Researcher: The target is the DHH family phosphoesterase from Streptococcus.

Target sequence: DVALAESYAIVSAQGKIDIVKAWAIFVEQADGSYRVRMRSKEKVINGIAKRHDGGGHPLASGANSASLEENQTIYQELIAVCQGNENF

Starting binder: SLSKEERVRKMKRVLRELDKDPEAGVQMMERLAKFMSEEEKREIMILFMRIGYLTQMADTEENRAAIKKAANRIIELLAKAYEKMEAAQQ

Modeller: The structures and the effect of each mutation are computed predictions, not measurements.

Researcher: In the first round, do the binder mutations leucine 15 to phenylalanine, methionine 49 to leucine and lysine 68 to methionine strengthen, weaken or preserve binding?

Modeller: They roughly preserve it, by this estimate, so the starting design stays. Phe15 trades the target's Glu6 for Val2, Ser7 and Ile10, and Met68 reaches its Val2 and Leu4. Leu49 keeps target Ile79 and Cys82 but exchanges Ala22 and Leu78 for Trp23. Gains and losses may cancel.

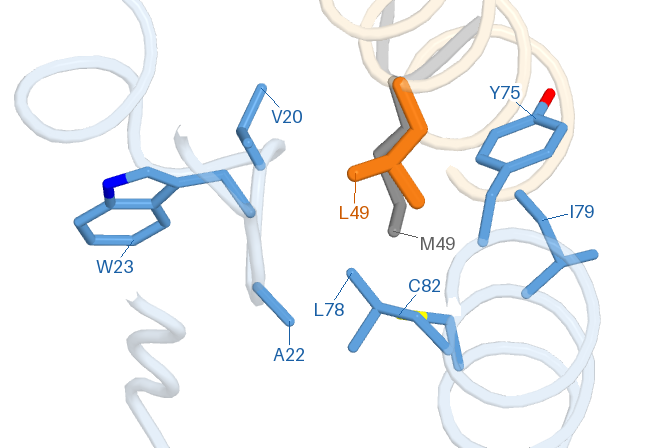
Binder methionine 49 to leucine, with the old side chain gray, the new one orange and target residues, including Trp23, Ile79 and Cys82, blue. Dashes in these pictures mark polar contacts in a single prediction; the description keeps to bonds found in a majority of the models.

Researcher: Do glutamate 17 to leucine, valine 26 to alanine and methionine 45 to glutamine bring a gain in affinity?

Modeller: Yes, predicted affinity improves, and all three carry forward. Gln45 keeps methionine's contacts with target Ile19, Lys21 and Cys82, adding Val20 and a hydrogen bond to the Lys21 backbone. Ala26 still meets target Lys16, and position 17 still makes no lasting contact. The hydrogen bond may help, but its effect isn't isolated.

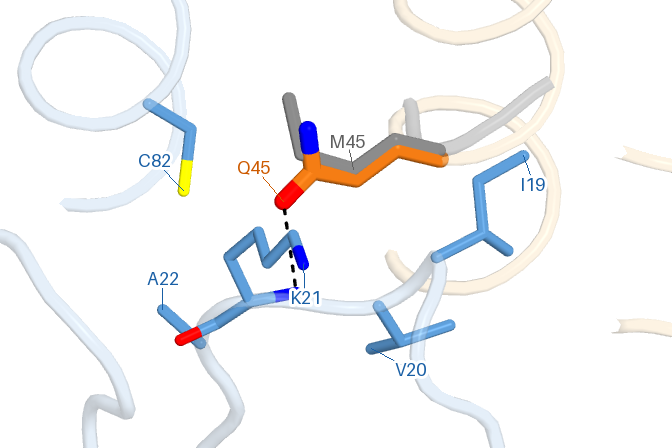
Binder methionine 45 to glutamine, with target Ile19, Val20, Lys21 and Cys82.

Researcher: Would tyrosine 53 to valine outcompete the best design so far?

Modeller: No, it is predicted to lose badly. Tyrosine lies against target Phe26, Asn71 and Tyr75 and hydrogen-bonds to Gln72. Valine retains only Phe26 and Tyr75, suggesting that this site needs the ring's reach, its hydroxyl, or both.

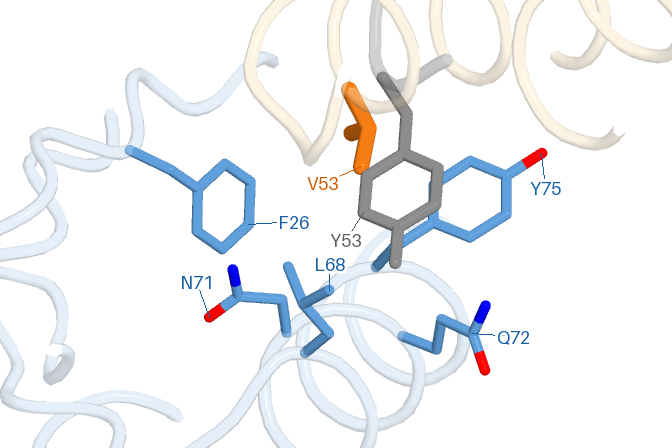
Binder tyrosine 53 to valine, with target Phe26, Asn71, Gln72 and Tyr75.

Researcher: What is your estimate for proline 22 to aspartate with tyrosine 53 to isoleucine?

Modeller: Predicted binding weakens greatly. Pro22 rested against target Lys16, and Tyr53 made the contacts just described. This variant can't be placed reliably on the target, so its contacts are unknown, though losing tyrosine is a likely contributor.

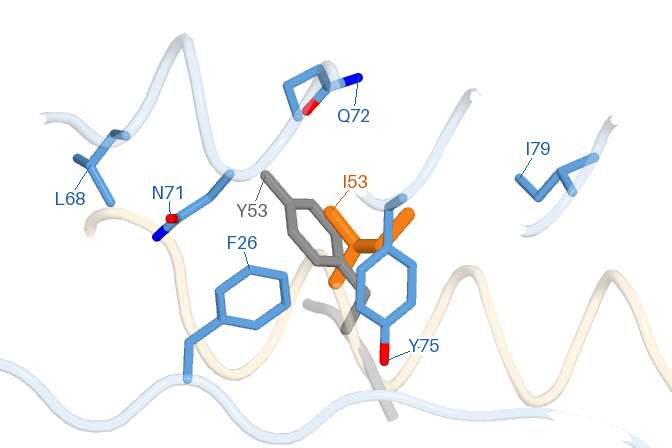
Binder tyrosine 53 to isoleucine, with target Phe26, Gln72 and Tyr75.

Researcher: Does affinity rise with leucine 18 to alanine and glutamate 23 to tyrosine?

Modeller: No, it is predicted to fall. Ala18 loses leucine's contact with target Ile17 and only grazes Ala9 and Ser12. Tyr23 gives up a salt bridge to target Lys16 and finds no stable partner. Either loss could matter.

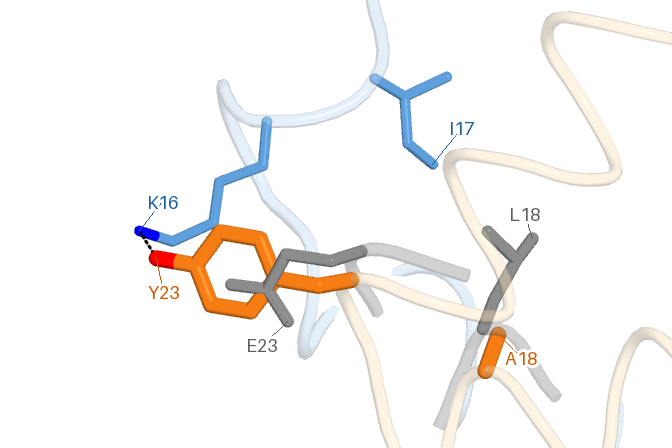
Binder leucine 18 to alanine and glutamate 23 to tyrosine, with target Lys16 and Ile17.

Researcher: Would methionine 49 to glutamate with arginine 50 to glutamate beat the best design so far?

Modeller: No, it is expected to lose by a wide margin. Met49 sits against target Leu78, Ile79 and Cys82. Glutamate loses Leu78 and brings charge to a hydrophobic patch, where shedding water is probably costly. Position 50 only brushes target Tyr75 either way, while binder Gln45 loses its hydrogen bond.

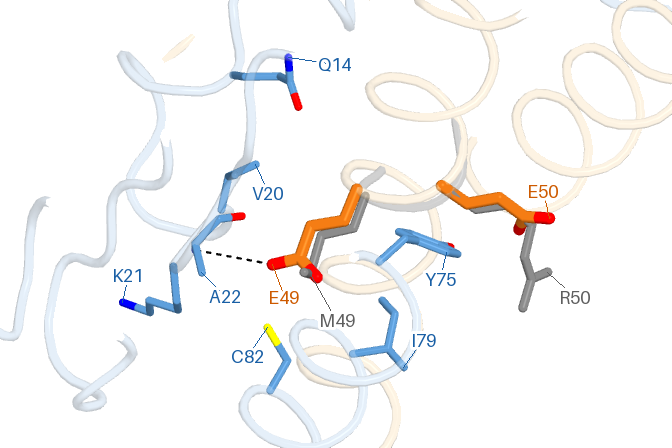
Binder methionine 49 and arginine 50 to glutamate, with target Tyr75, Ile79 and Cys82.

Researcher: Is alanine 71 to phenylalanine a gain-of-affinity mutation?

Modeller: Yes, modelled affinity improves, and it joins the best design so far. Alanine reached only target Val2, whereas phenylalanine also covers Glu6, Ser7 and Ile10. The ring probably fills spare room along that target helix, outweighing contacts lost elsewhere with Leu4 and Val20.

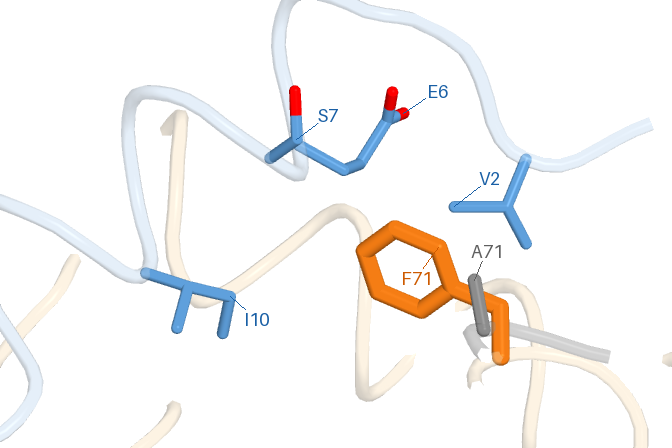
Binder alanine 71 to phenylalanine, with target Val2, Glu6, Ser7 and Ile10.

Researcher: Do arginine 42 to histidine and isoleucine 51 to arginine improve affinity?

Modeller: No, predicted affinity drops sharply. Ile51 fitted against target Ser7 and Ile10, but Arg51 holds no lasting contact. Position 42, previously free, merely skims target Cys82. A long, charged side chain probably suits the Ile10 surface poorly.

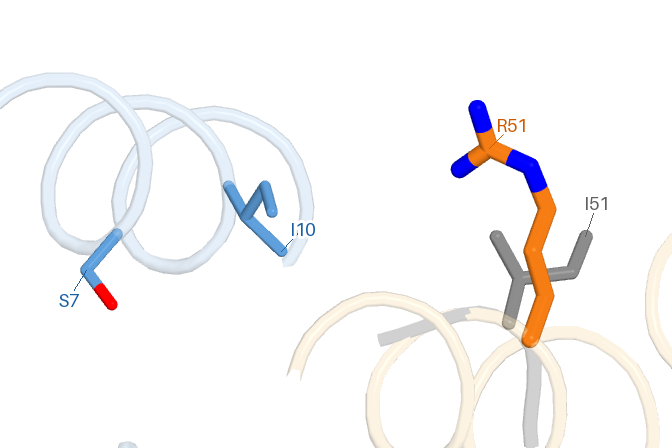
Binder isoleucine 51 to arginine, with target Ser7 and Ile10.

Researcher: Would tyrosine 53 to isoleucine with phenylalanine 71 to alanine compete better for the target?

Modeller: No, it is predicted to fall far behind. Ile53 keeps only target Tyr75, losing Phe26, Asn71 and the hydrogen bond to Gln72. Ala71 retreats to target Val2. Both mutations remove rings that earlier rounds favored, so both probably contribute.

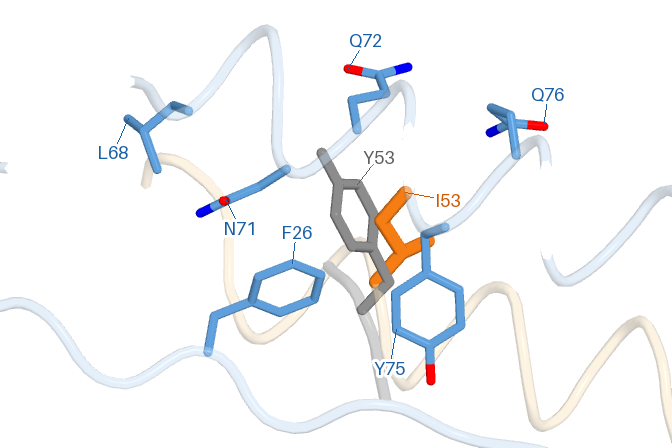
Binder tyrosine 53 to isoleucine, with target Phe26, Asn71, Gln72 and Tyr75.

Researcher: How do leucine 18 to valine, isoleucine 46 to methionine and methionine 57 to leucine affect binding?

Modeller: They weaken it greatly, by this estimate. Val18 still meets target Ile17, but Met46 only grazes target Ile79, where isoleucine sat closely. Leu57 loses target Phe26 and just brushes Leu68. All three remain hydrophobic, which suggests that shape matters. Binder Glu30 also comes near target Asp18, a possible repulsion.

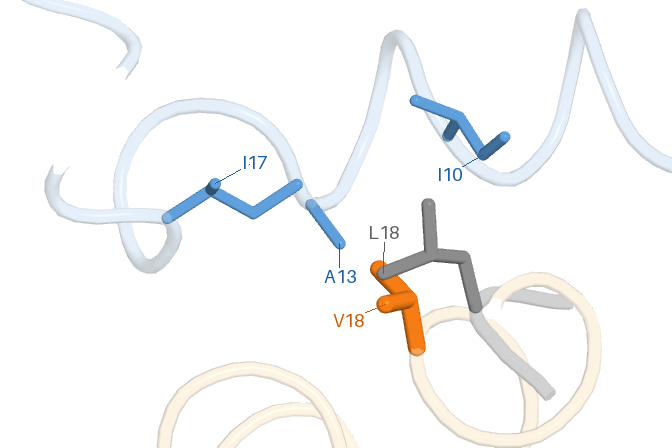
Binder leucine 18 to valine, with target Ile10, Ala13 and Ile17.

Researcher: Is there an affinity gain from alanine 26 to valine, glutamate 30 to lysine and tyrosine 53 to valine?

Modeller: No, computed affinity is much lower. Val26 keeps target Lys16 and Lys30 newly reaches target Asp18, but Val53 holds only target Tyr75. Valine at 53 was very damaging alone, so it could account for this result.

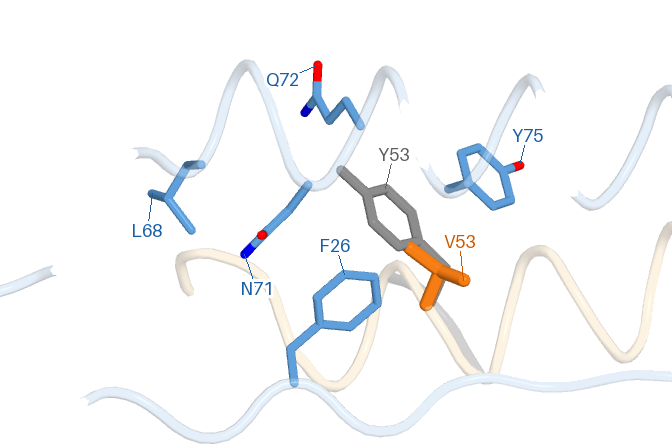
Binder tyrosine 53 to valine, with target Phe26, Gln72 and Tyr75.

Researcher: Would methionine 49 to valine, glycine 52 to valine and phenylalanine 71 to asparagine outcompete the best design so far?

Modeller: No, that variant is predicted to lose heavily. Val49 gains target Tyr75 but loses Ala22 and Cys82. Val52 settles against target Val11, which glycine hardly reached. Asn71 replaces the ring's broad packing with a hydrogen bond to target Glu6. The lost packing probably outweighs these gains.

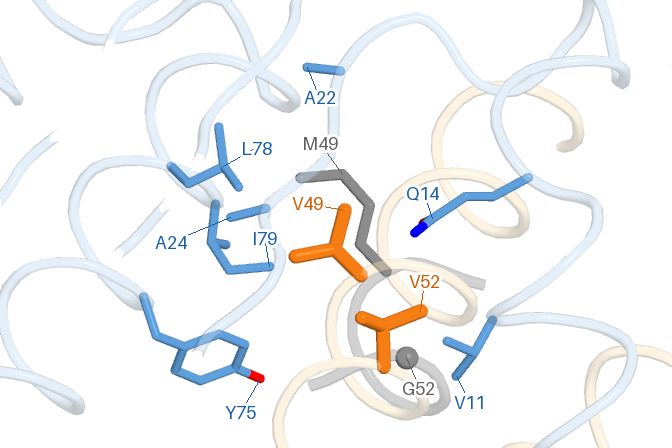
Binder methionine 49 and glycine 52 to valine, with target Val11, Ala22, Tyr75 and Ile79.

Researcher: Does glutamine 45 to glutamate strengthen, weaken or preserve binding?

Modeller: It preserves it, by this estimate, and glutamine stays. Glutamate keeps target Ile19, Lys21, Cys82 and the hydrogen bond to the Lys21 backbone, and adds Val20. Their shared shape and ability to accept a hydrogen bond seem more important here than charge.

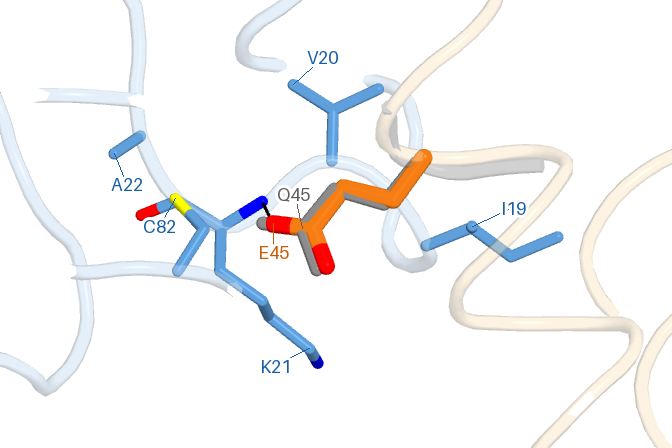
Binder glutamine 45 to glutamate, with target Ile19, Val20, Lys21 and Cys82.

Researcher: Do arginine 42 to methionine and arginine 50 to methionine raise affinity?

Modeller: Yes, predicted affinity improves, and both carry forward. Arg42 had no stable partner, whereas Met42 lies against target Cys82 and Gln83. Position 50 still only skims target Tyr75, and binder Arg16 loses a salt bridge to target Glu6. The new packing is a plausible cause, though neither mutation appears alone.

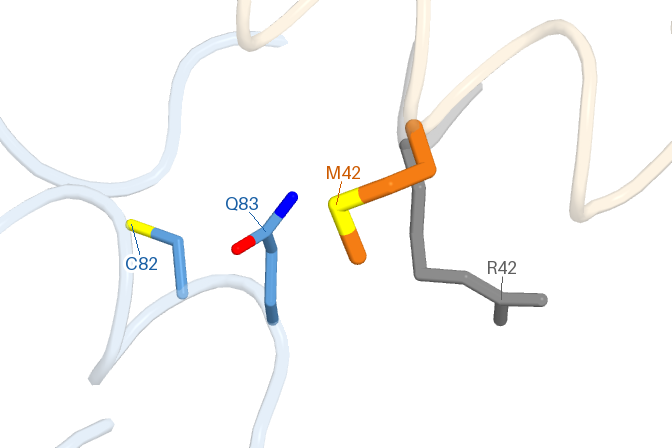
Binder arginine 42 to methionine, with target Cys82 and Gln83.

Researcher: Would leucine 18 to tyrosine with methionine 50 to arginine win against the best design so far?

Modeller: No, it is expected to lose. Tyr18 keeps target Ile17 and adds Lys16, while position 50 hardly engages either way. Binder Ala26 and Ala33 lose target Lys16 and Ile19, respectively, so the larger ring may disturb its neighbors. The restored arginine could also contribute.

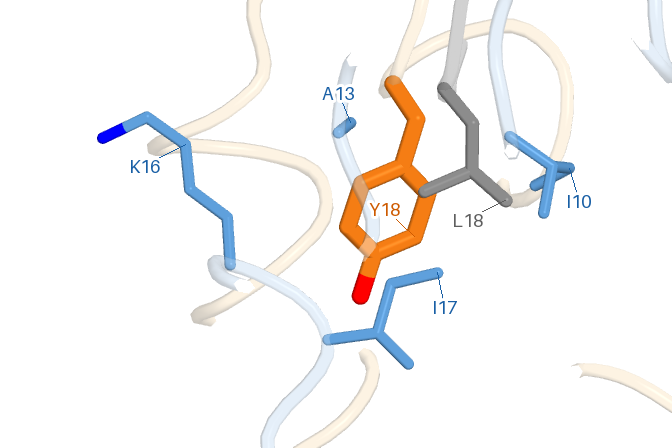
Binder leucine 18 to tyrosine, with target Lys16 and Ile17.

Researcher: What is your estimate for lysine 12 to isoleucine, arginine 16 to leucine and aspartate 19 to leucine?

Modeller: Predicted binding weakens. Position 12 stays marginal, Leu16 keeps target Glu6, and Leu19 adds target Glu6 and Ile10 to Ala9. However, binder Lys68 loses its salt bridge to target Asp1, and binder Phe71 loses target Glu6. This acidic edge may prefer polar partners.

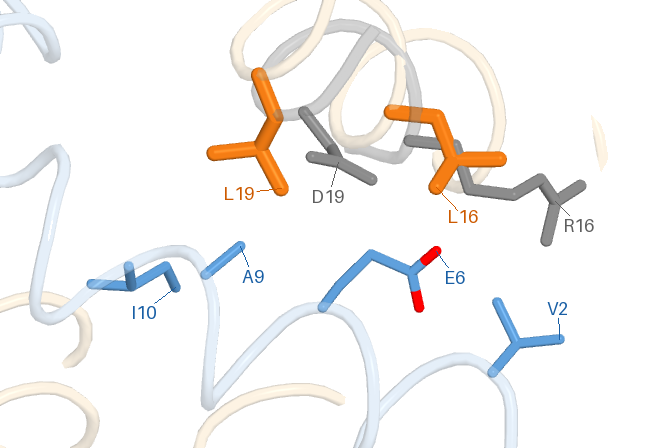
Binder aspartate 19 and arginine 16 to leucine, with the old binder overlaid on the new pose beside target Val2, Glu6, Ala9 and Ile10.

Researcher: Which design is best overall?

Modeller: The one from round fourteen, carrying Leu17, Ala26, Met42, Gln45, Met50 and Phe71. It is predicted to bind far better than the start, with a confidently modelled interface.

Final binder: SLSKEERVRKMKRVLRLLDKDPEAGAQMMERLAKFMSEEEKMEIQILFMMIGYLTQMADTEENRAAIKKAFNRIIELLAKAYEKMEAAQQ

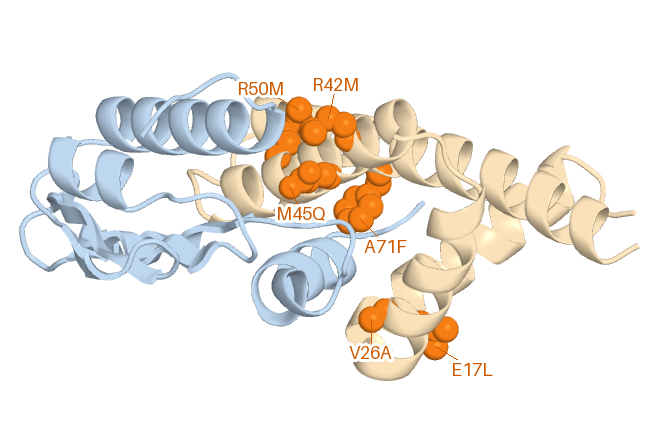
The whole final complex, with the target pale blue, the binder pale orange and side chains that differ from the start as orange spheres.

Researcher: What does this target want from a binder?

Modeller: The predictions favor a largely hydrophobic face, centered on the binder's third helix, with hydrogen bonds to the target backbone. The clearest evidence supports tyrosine at 53, against target Phe26, Gln72 and Tyr75, and phenylalanine at 71, along the target's first helix. Position 45 accepts glutamine or glutamate, both bonding to the target's Lys21 backbone.

Combined mutations suggest, less firmly, leucine at 18, isoleucine at 46 and 51, and methionine at 42, 49 and 57. Binder Phe48 covers target Ile10, Ile17 and Val20, and binder Gln56 bonds to the backbone of target Ala24 and Phe26, though neither is varied here.

The predictions argue against short, branched side chains at 53 and a small one at 71. More tentatively, they discourage charge at 49 or 51, and replacing the polar rim at 12, 16, 19 and 23 with more hydrophobic residues.